# A nanobody against an HPr domain: reading the interface by mutation

The chemical problem here is a mixed surface. A narrow greasy strip on the target is hemmed in by acids and arginines, so a binder has to bury nonpolar side chains while giving each nearby charge a suitable partner. The target is a bacterial HPr domain-containing protein, and HPr domains are best known as phosphate carriers in sugar uptake. The binder is a nanobody. Every structure and every change in binding described here comes from computation; none has been checked by experiment.

Target sequence: MSAAPTVEKQFTVRSELGLHARPAGRLASIAGRFECEITLGRGDEWVSGSSVLSILCLAAIQGTTLRVRAIGADAEQAVMELGALIESEDDEANSGSA

Starting nanobody, the first parent sequence: DVQLVESGGGLVQAGGSLGLSCAASGTISSTYVMGWYRQAPGKQREMVATSTSGGDTAYADSAKGRFTISRDNAKNTVYLQMNSLKPEDTAVYYCNYVKVSYSSPNIEYWGQGTQVTVSS

Here is the predicted structure of the unmutated complex.
């Protein structure tokens, strides 16, 4: 019944290693900090954006187009932060030089 | 750390235009989300427009068709072109930068804000 906004945008996996456990964990962590429901889609498969295992099951490799869907008050920011991570490179974070 | 400097705010007549800019400096990440939020007196801060380092953009419904976010990656600067301004757009506009990485939690930075006042 609530008229919460729905936001959906597409992002392309950039990492040569795909959405492996590290970015999958980061995605779930980001999703858990927002007051909205988040799902990730690959083709016809949609999974909870809050579940690392579900995200890994998408088997998203480099070049895969994922849709990020969010419903809730923070939906726009959530989609943008998740999308930025999906499109980030796999190198260590730039601060991980040690 | 990241420092944000907003500029471009001011007083403008309804129907007019105003451009905001926000320059980021310091330890700039390769992946980030930058954008603009605003807060009117007595209201909660709300997103206006955001852009990822990769070029994706998002707009609040109230901004669509009137506002355009753009980026200059060489200068780590985002711009908000605001057209067809209404008194309802009166608010303090804040620049936001969110550092995104695989290895650590997102870190969020805010500018000090710039006042936009739209008179009728």
């Amino acid at each position: 019944m609530s008229a919460a906004p729905t936001v959906e945008k597409q992002f392309t996996v950039r990492s040569e290693l795909g959405l492996h456990a590290r970015p999958a964990g980061r995605l779930a962590s980001i999703a858990g900090r927002f007051e909205c429901e988040i799902t990730l889609g690959r083709g016809d498969e949609w999974v909870s954006g809050s579940s690392v295992l579900s995200i890994l099951c998408l088997a998203a490799i480099q070049g895969t187009t994922l849709r990020v869907r969010a419903i809730g008050a923070d939906a726009e920011q959530a989609v943008m932060e998740l999308g930025a991570l999906i499109e980030s490179e796999d190198d260590e974070a730039n601060s991980g030089s040690a | 750390d990241v420092q944000l400097v907003e500029s471009g705010g001011g007083l403008v007549q309804a129907g007019g235009s105003l451009g905001l800019s926000c320059a980021a400096s310091g330890t700039i990440s390769s992946t980030y989300v930058m954008g603009w939020y605003r807060q009117a007196p007595g209201k909660q801060r709300e997103m206006v427009a955001t852009s990822t380092s990769g070029g994706d953009t998002a707009y609040a419904d109230s901004a669509k068709g009137r506002f355009t976010i753009s980026r200059d990656n060489a200068k780590n600067t985002v711009y908000l072109q605001m057209n067809s301004l209404k008194p309802e757009d009166t608010a303090v506009y804040y620049c936001n930068y969110v550092k995104v990485s695989y290895s650590s939690p997102n870190i969020e930075y805010w500018g000090q804000g710039t006042q936009v006042t739209v008179s009728s």

Residues are numbered sequentially along each chain, not by an antibody scheme. In the starting model, the binder's CDR1 and CDR2 lie over M80 and A84 of the target, and CDR2 also reaches F11 and K9. CDR3 covers L85 and P23, with R22, R26, E81 and D90 close by.

## CDR3 and the neighbouring edge of CDR1

Trial 1 is S103D. In the parent sequence, S103 sits in CDR3 and only grazes the target's R22. Under S103D, the interface with the target is predicted to become much weaker. The model no longer settles on a reliable placement, so there are no new contacts to read. An acid near an arginine might look helpful, and the contacts do not explain why it isn't.

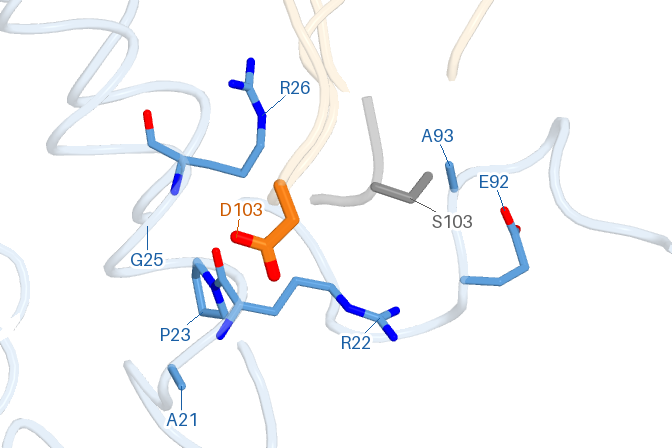
S103D with the variant laid onto the earlier pose, near the target's R22, R26 and E92; old side chain gray, new one orange, target residues blue. Throughout, dashed lines are the polar contacts of just the one model drawn; the text follows the consensus of the predictions, so the two can differ.

Trial 2 is Y102L. Y102, also in CDR3, lies against R22, P23, L85, S88 and D90, and its side chain hydrogen-bonds to the backbone of S88. Y102L in the binder is predicted to weaken binding to the target. L102 keeps only P23 and L85. T31 gains a hydrogen bond to S88, while V100 leaves A84. Leucine is greasy enough for L85 but has neither the ring nor the hydroxyl, which probably accounts for the loss.

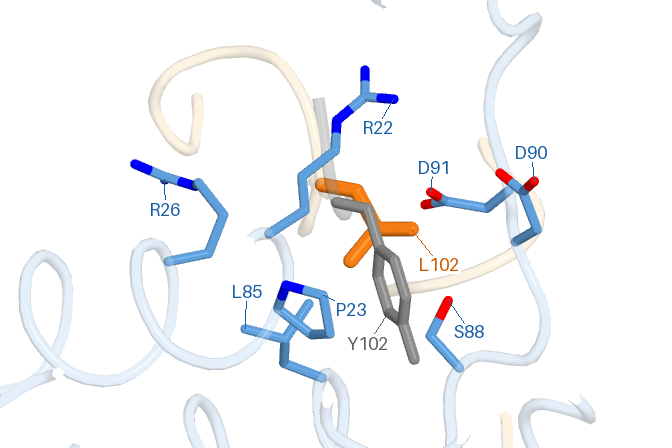
Y102L beside the target's R22, P23, L85, S88 and D90.

Trial 3 is T31V, in CDR1, where T31 rests on the target's A84 and S88. The binder is altered at this one position, and its predicted grip on the target is greatly loosened. No trustworthy pose comes out. Valine is close to threonine in size but lacks the hydroxyl, so lost polarity beside S88 is a plausible cause, though the contacts cannot show it.

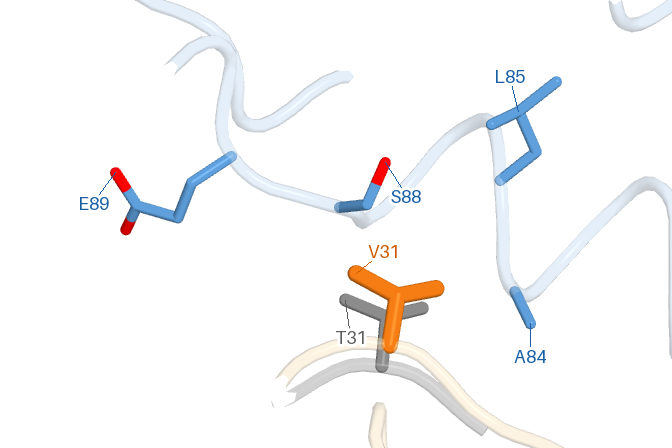
T31V with the variant laid onto the earlier pose, near the target's A84, L85 and S88.

Trial 4 is S101V. S101 holds the target's R26 through a backbone hydrogen bond, not through its side chain. Computed for S101V: much weaker binding to the target. Again the pose is unreliable. Valine still has a backbone to offer, so its extra bulk may disturb the loop.

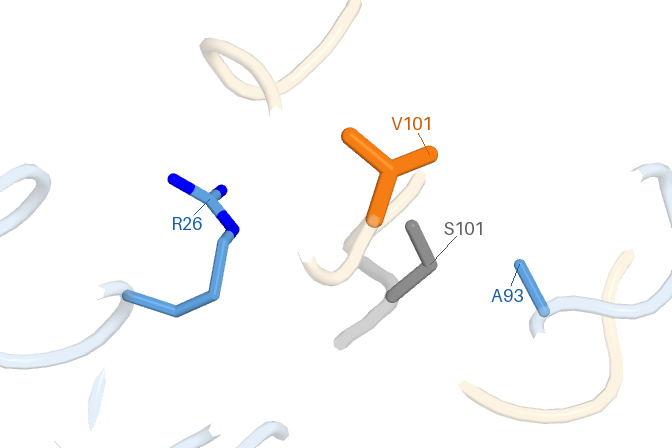
S101V with the variant laid onto the earlier pose, near the target's R26 and A93.

Trial 5 is S51W + Y102F + N106L. S51, in CDR2, has only slight contact with M80. Y102 makes the broad contacts described above, and N106 hydrogen-bonds to R26 and E81 while touching I30. With all three mutations, the interface is predicted to become much weaker, and no dependable pose emerges. Two of the changes remove polar groups that bond to the target and the third adds bulk, but the trial cannot divide the blame.

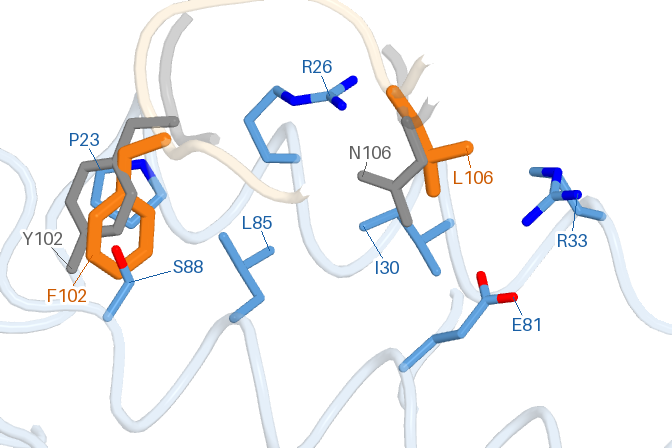
Y102F and N106L near the target's R26, I30, E81, L85 and S88.

Trial 6 is Y102G, which replaces the same tyrosine with a residue that has no side chain. Y102G in the binder is predicted to weaken binding to the target severely. The model finds no reliable placement. The likely reason is simple: nothing is left to cover P23 and L85 or to reach S88.

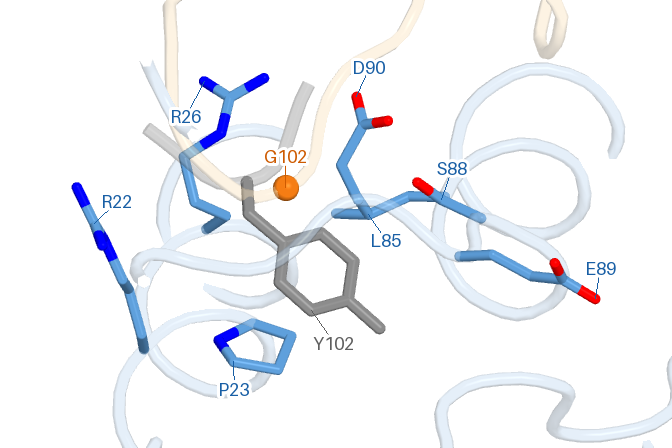
Y102G near the target's R22, P23, L85, S88 and D90.

## CDR2 over the strands, with CDR1 alongside

Trial 7 is D56S. D56, in CDR2, touches the target's F11 but also sits near E87, another acid. The binder is altered by D56S, and its predicted grip on the target is tightened. S56 stays on F11 and hydrogen-bonds to E87, as T52 now does too. A58 reaches K9 and E108 bonds to Q77, while Y37 loses its bond to Q77, T50 leaves M80 and V100 leaves A84. Swapping a repelling charge for a neutral hydroxyl is the probable benefit. S56 joins the parent sequence.

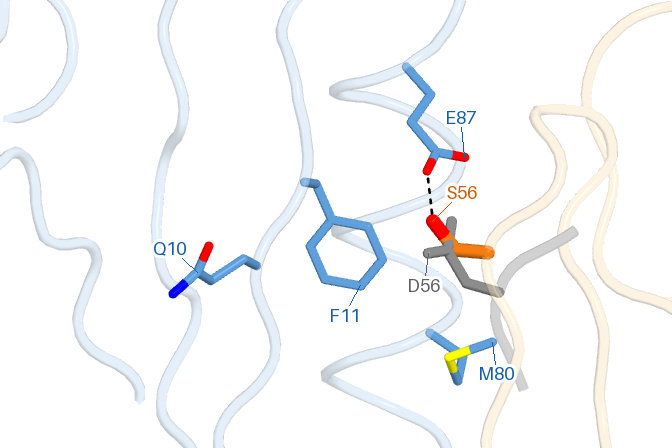
D56S beside the target's F11, M80 and E87.

Trial 8 is S30R. S30, in CDR1, hydrogen-bonds to the target's D90. Computed for S30R: essentially unaltered binding to the target. R30 lies against D90 and forms a salt bridge with it. One polar link replaces another, which may be why little changes. The parent sequence keeps S30.

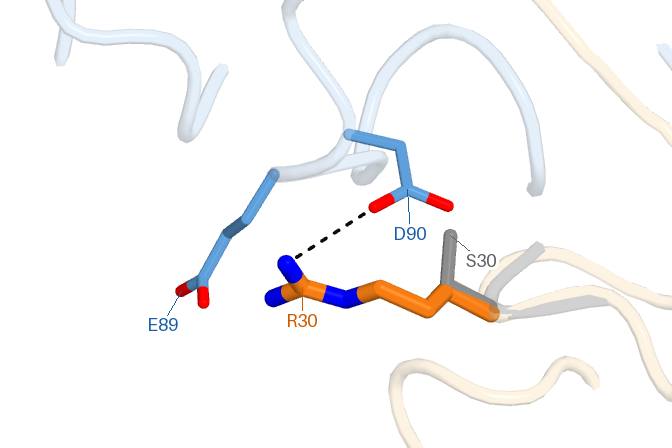
S30R beside the target's E89 and D90.

Trial 9 is Y32M + S51Y + V98I. Y32 of CDR1 and S51 of CDR2 have only marginal contact, with A84 and M80 respectively, while V98 of CDR3 rests on E81. Under these mutations, the interface with the target is predicted to become weaker. M32 and Y51 remain marginal, I98 adds Q77 to its contacts, and Y102 reaches R26. Since contacts are gained on paper, they do not explain the result.

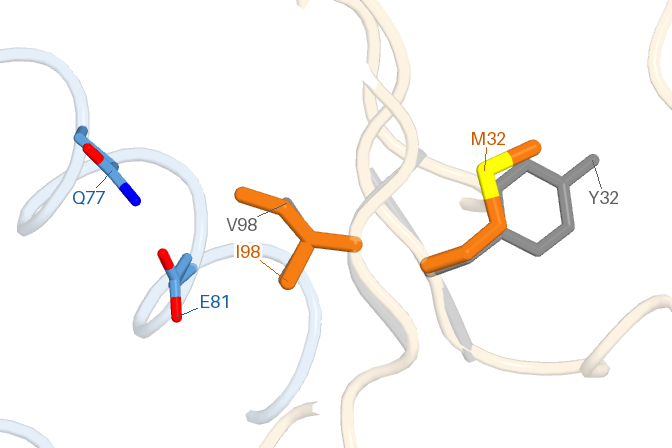
V98I and Y32M, with the target's Q77 and E81.

Trial 10 is S56M, at the position where serine touches F11 and hydrogen-bonds to E87. S56M in the binder is predicted to weaken binding to the target by a wide margin. M56 covers K9, F11 and M80, V100 returns to A84 and N106 to I30. However, both hydrogen bonds to E87 disappear, from position 56 and from T52, and A58 leaves K9. Methionine cannot satisfy an acid, so the added greasy contact probably does not pay for that loss.

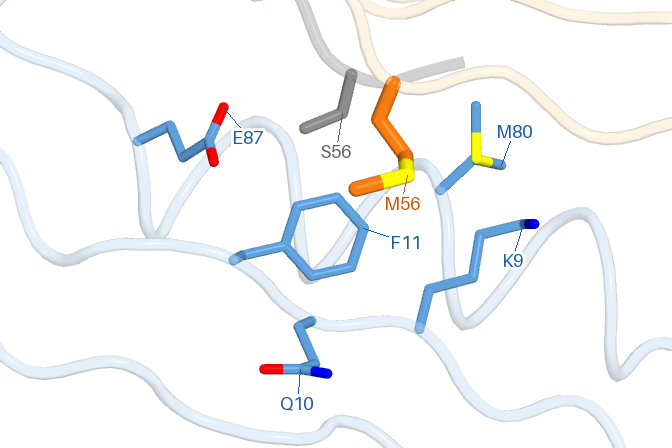
S56M beside the target's K9, F11, M80 and E87.

Trial 11 is A58L + V100I + S104T. A58, in CDR2, touches K9 and M80; V100 rests on L85; S104 makes a backbone hydrogen bond to R26. The binder is altered at all three positions, and its predicted grip on the target is tightened. L58 spreads over V7, E76 and M80, I100 moves to E81, and T104 keeps its backbone bond. Y102 gains R26 and E92, and E108 no longer crowds E81. Leucine's larger nonpolar surface suits V7 and M80, but no trial separates the three. All of them enter the parent sequence.

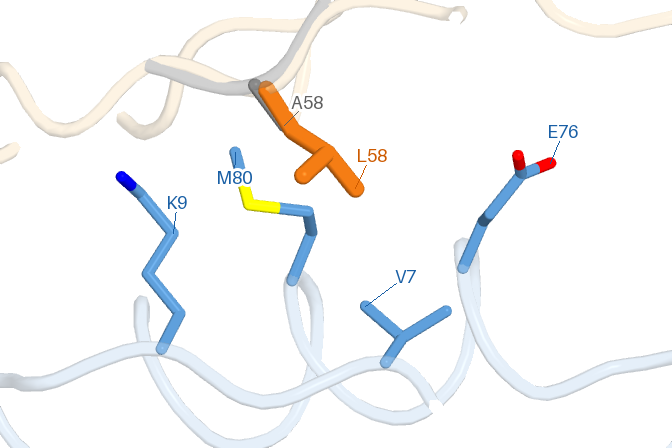
A58L beside the target's V7, K9, E76 and M80.

## CDR1 and CDR3 around the arginines

Trial 12 is S30G + Y32M + Y102P. S30 bonds to D90, Y32 lightly brushes A84, and Y102 now covers R22, P23, R26, L85, E92 and A93. Computed for the trio: weaker binding to the target. G30 has no lasting contact, M32 still only brushes A84, and P102 touches S95 alone. T104 and N106 both lose their bonds to R26. Proline has no aromatic ring to span this patch, a likely part of the loss.

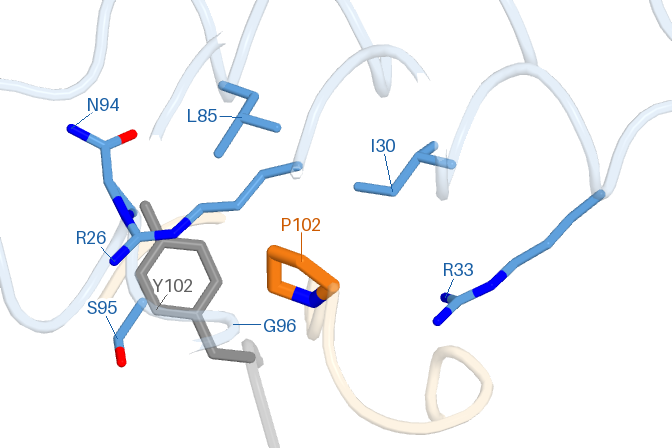
Y102P, with the old binder laid onto the new pose, near the target's R26, L85 and S95.

Trial 13 is Y32I, alone, at that lightly touching CDR1 position. Under Y32I, the interface with the target is predicted to become weaker. I32 touches A84 no more than before, yet S101 loses its backbone bond to R26 and Y102 leaves R22 and P23. The tyrosine may therefore help to support CDR3 from within the binder.

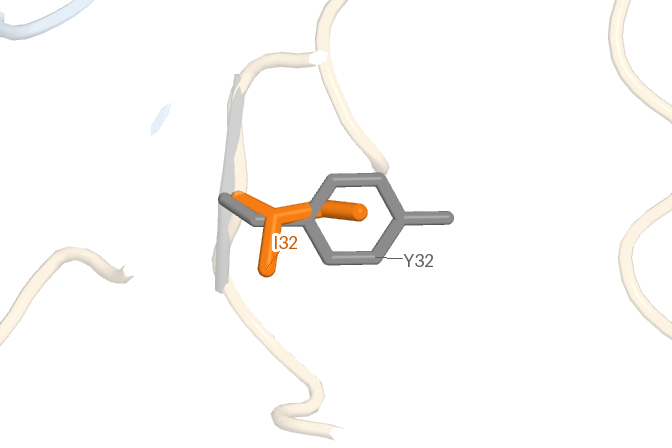
Y32I, where no target residue is close enough to be drawn.

Trial 14 is S56R + Y102S + S103R. S56 serves F11 and E87, Y102 covers its wide patch, and S103 has no lasting contact. The three mutations in the binder are predicted to weaken binding to the target greatly. R56 forms a salt bridge with E87 but lies near R14, S102 keeps just a hydrogen bond to D91, and R103 crowds R22. T52 loses E87, I100 touches L85, and E108 again nears E81. Repulsion between arginines and the missing ring are both plausible causes.

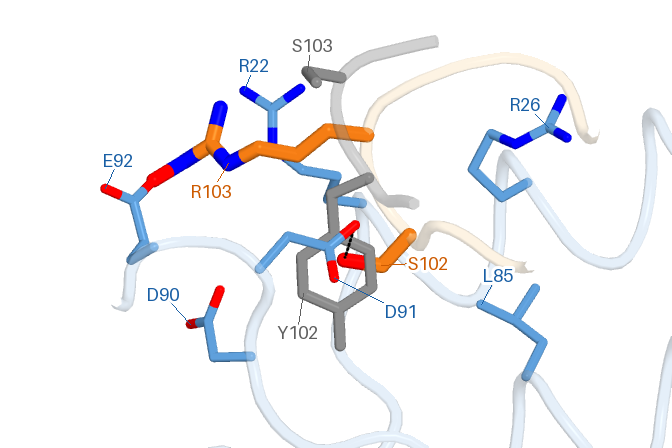
Y102S and S103R, with the old binder laid onto the new pose, near the target's R22, R26, L85 and D91.

Trial 15 is I100R + S101H + E108H. I100 rests on E81, S101 holds R26 by its backbone, and E108 bonds to Q77. The binder is altered by all three, and its predicted grip is greatly loosened. R100 touches L85 instead, H101 has no steady contact, and H108 bonds to E81. Y102 leaves R22 and P23, and T104 drops R26. The shared loss of R26 bonds fits the outcome, whichever mutation causes it.

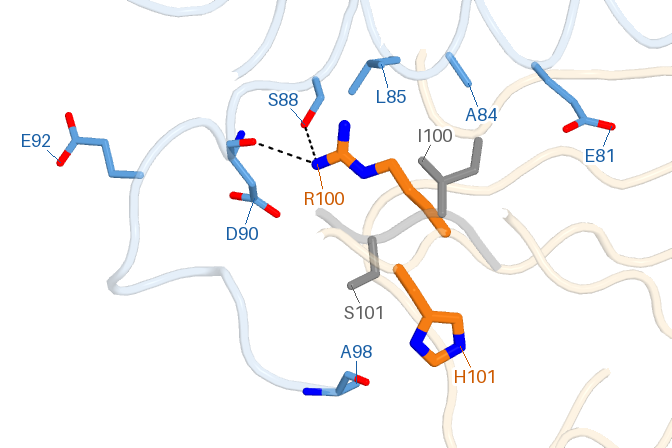
I100R and S101H near the target's E81, A84, L85 and E92.

Trial 16 is S56A + Y102I + S103G, at three positions already described. Computed for this set: weaker binding to the target. A56 keeps F11 but not the bond to E87, I102 keeps only R22, R26 and L85, and G103 just grazes S95. Lost polarity at 56 and lost aromatic surface at 102 may both contribute.

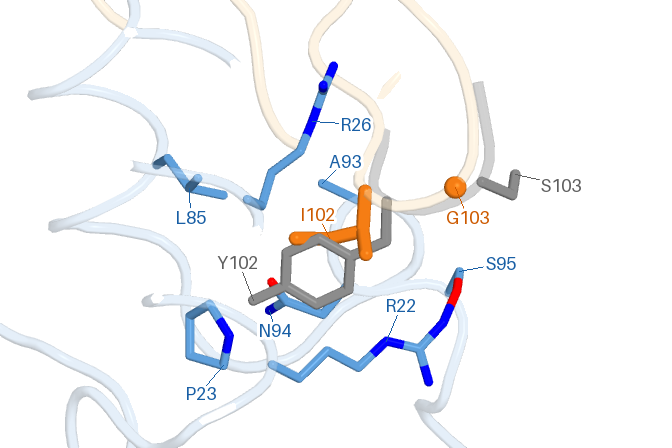
Y102I and S103G near the target's R22, P23, R26, L85 and S95.

Trial 17 is T31F + S101N + Y102V. T31 touches A84 and S88 and hydrogen-bonds to S88; S101 and Y102 act as before. Under these mutations, the interface with the target is predicted to become much weaker. F31 adds L85 but loses the bond to S88. V102 touches only R26, and the backbones of N101, V102 and T104 now bond to R33. N106 lets go of R26. Valine is too small to replace the tyrosine's coverage, which may let the loop shift.

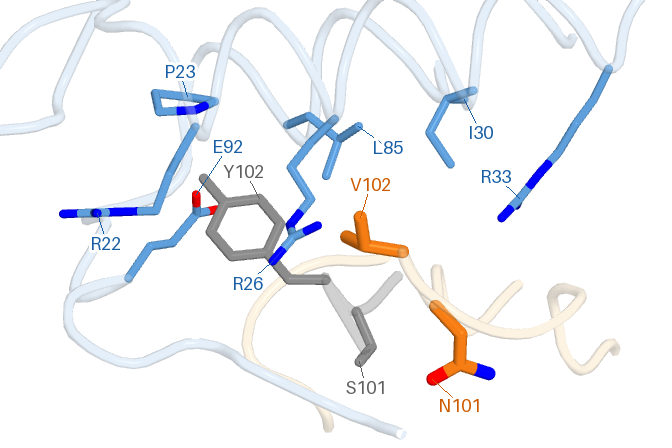
Y102V and S101N near the target's R22, P23, R26, R33 and L85.

## The best design

The best design is the parent sequence left by trial 11, carrying D56S + A58L + V100I + S104T. Its binding is predicted to be far stronger than the starting nanobody's, and its modelled interface is confident.

Final sequence: DVQLVESGGGLVQAGGSLGLSCAASGTISSTYVMGWYRQAPGKQREMVATSTSGGSTLYADSAKGRFTISRDNAKNTVYLQMNSLKPEDTAVYYCNYVKISYSTPNIEYWGQGTQVTVSS

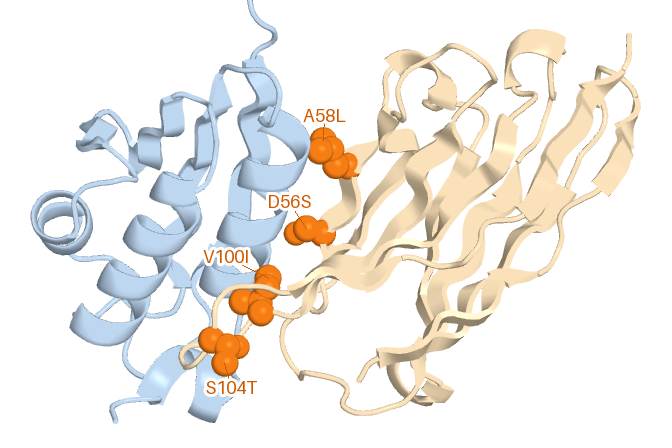
The whole final complex, target pale blue and binder pale orange, with the side chains that differ from the start shown as orange spheres.

## What this target wants from a binder

The predictions favor a tyrosine at 102, broad and aromatic with a polar tip, over P23, L85 and the arginines R22 and R26. Leucine and glycine fail there alone, and every other replacement fails in company.

At 56 they favor a small, neutral, polar side chain between F11 and E87. Aspartate is less favorable and methionine much less so; alanine and arginine appear only in losing combinations. At 58, leucine suits the greasy surface of V7 and M80, though its credit is shared with I100 and T104.

T31 and S101 are best left alone: valine is predicted to be costly at either, and the other replacements fare badly in combination. Y32 also merits keeping despite its slight contact. Position 30 is more tolerant, since serine and arginine both answer D90. S103 is better left as serine, as aspartate alone is predicted to do great harm.

The things to avoid are an acid facing E87, a purely greasy side chain where E87 needs a polar partner, and changes that loosen CDR3's hold on R26. The roles of N106, E108 and V98 remain less certain, because they change only alongside other residues.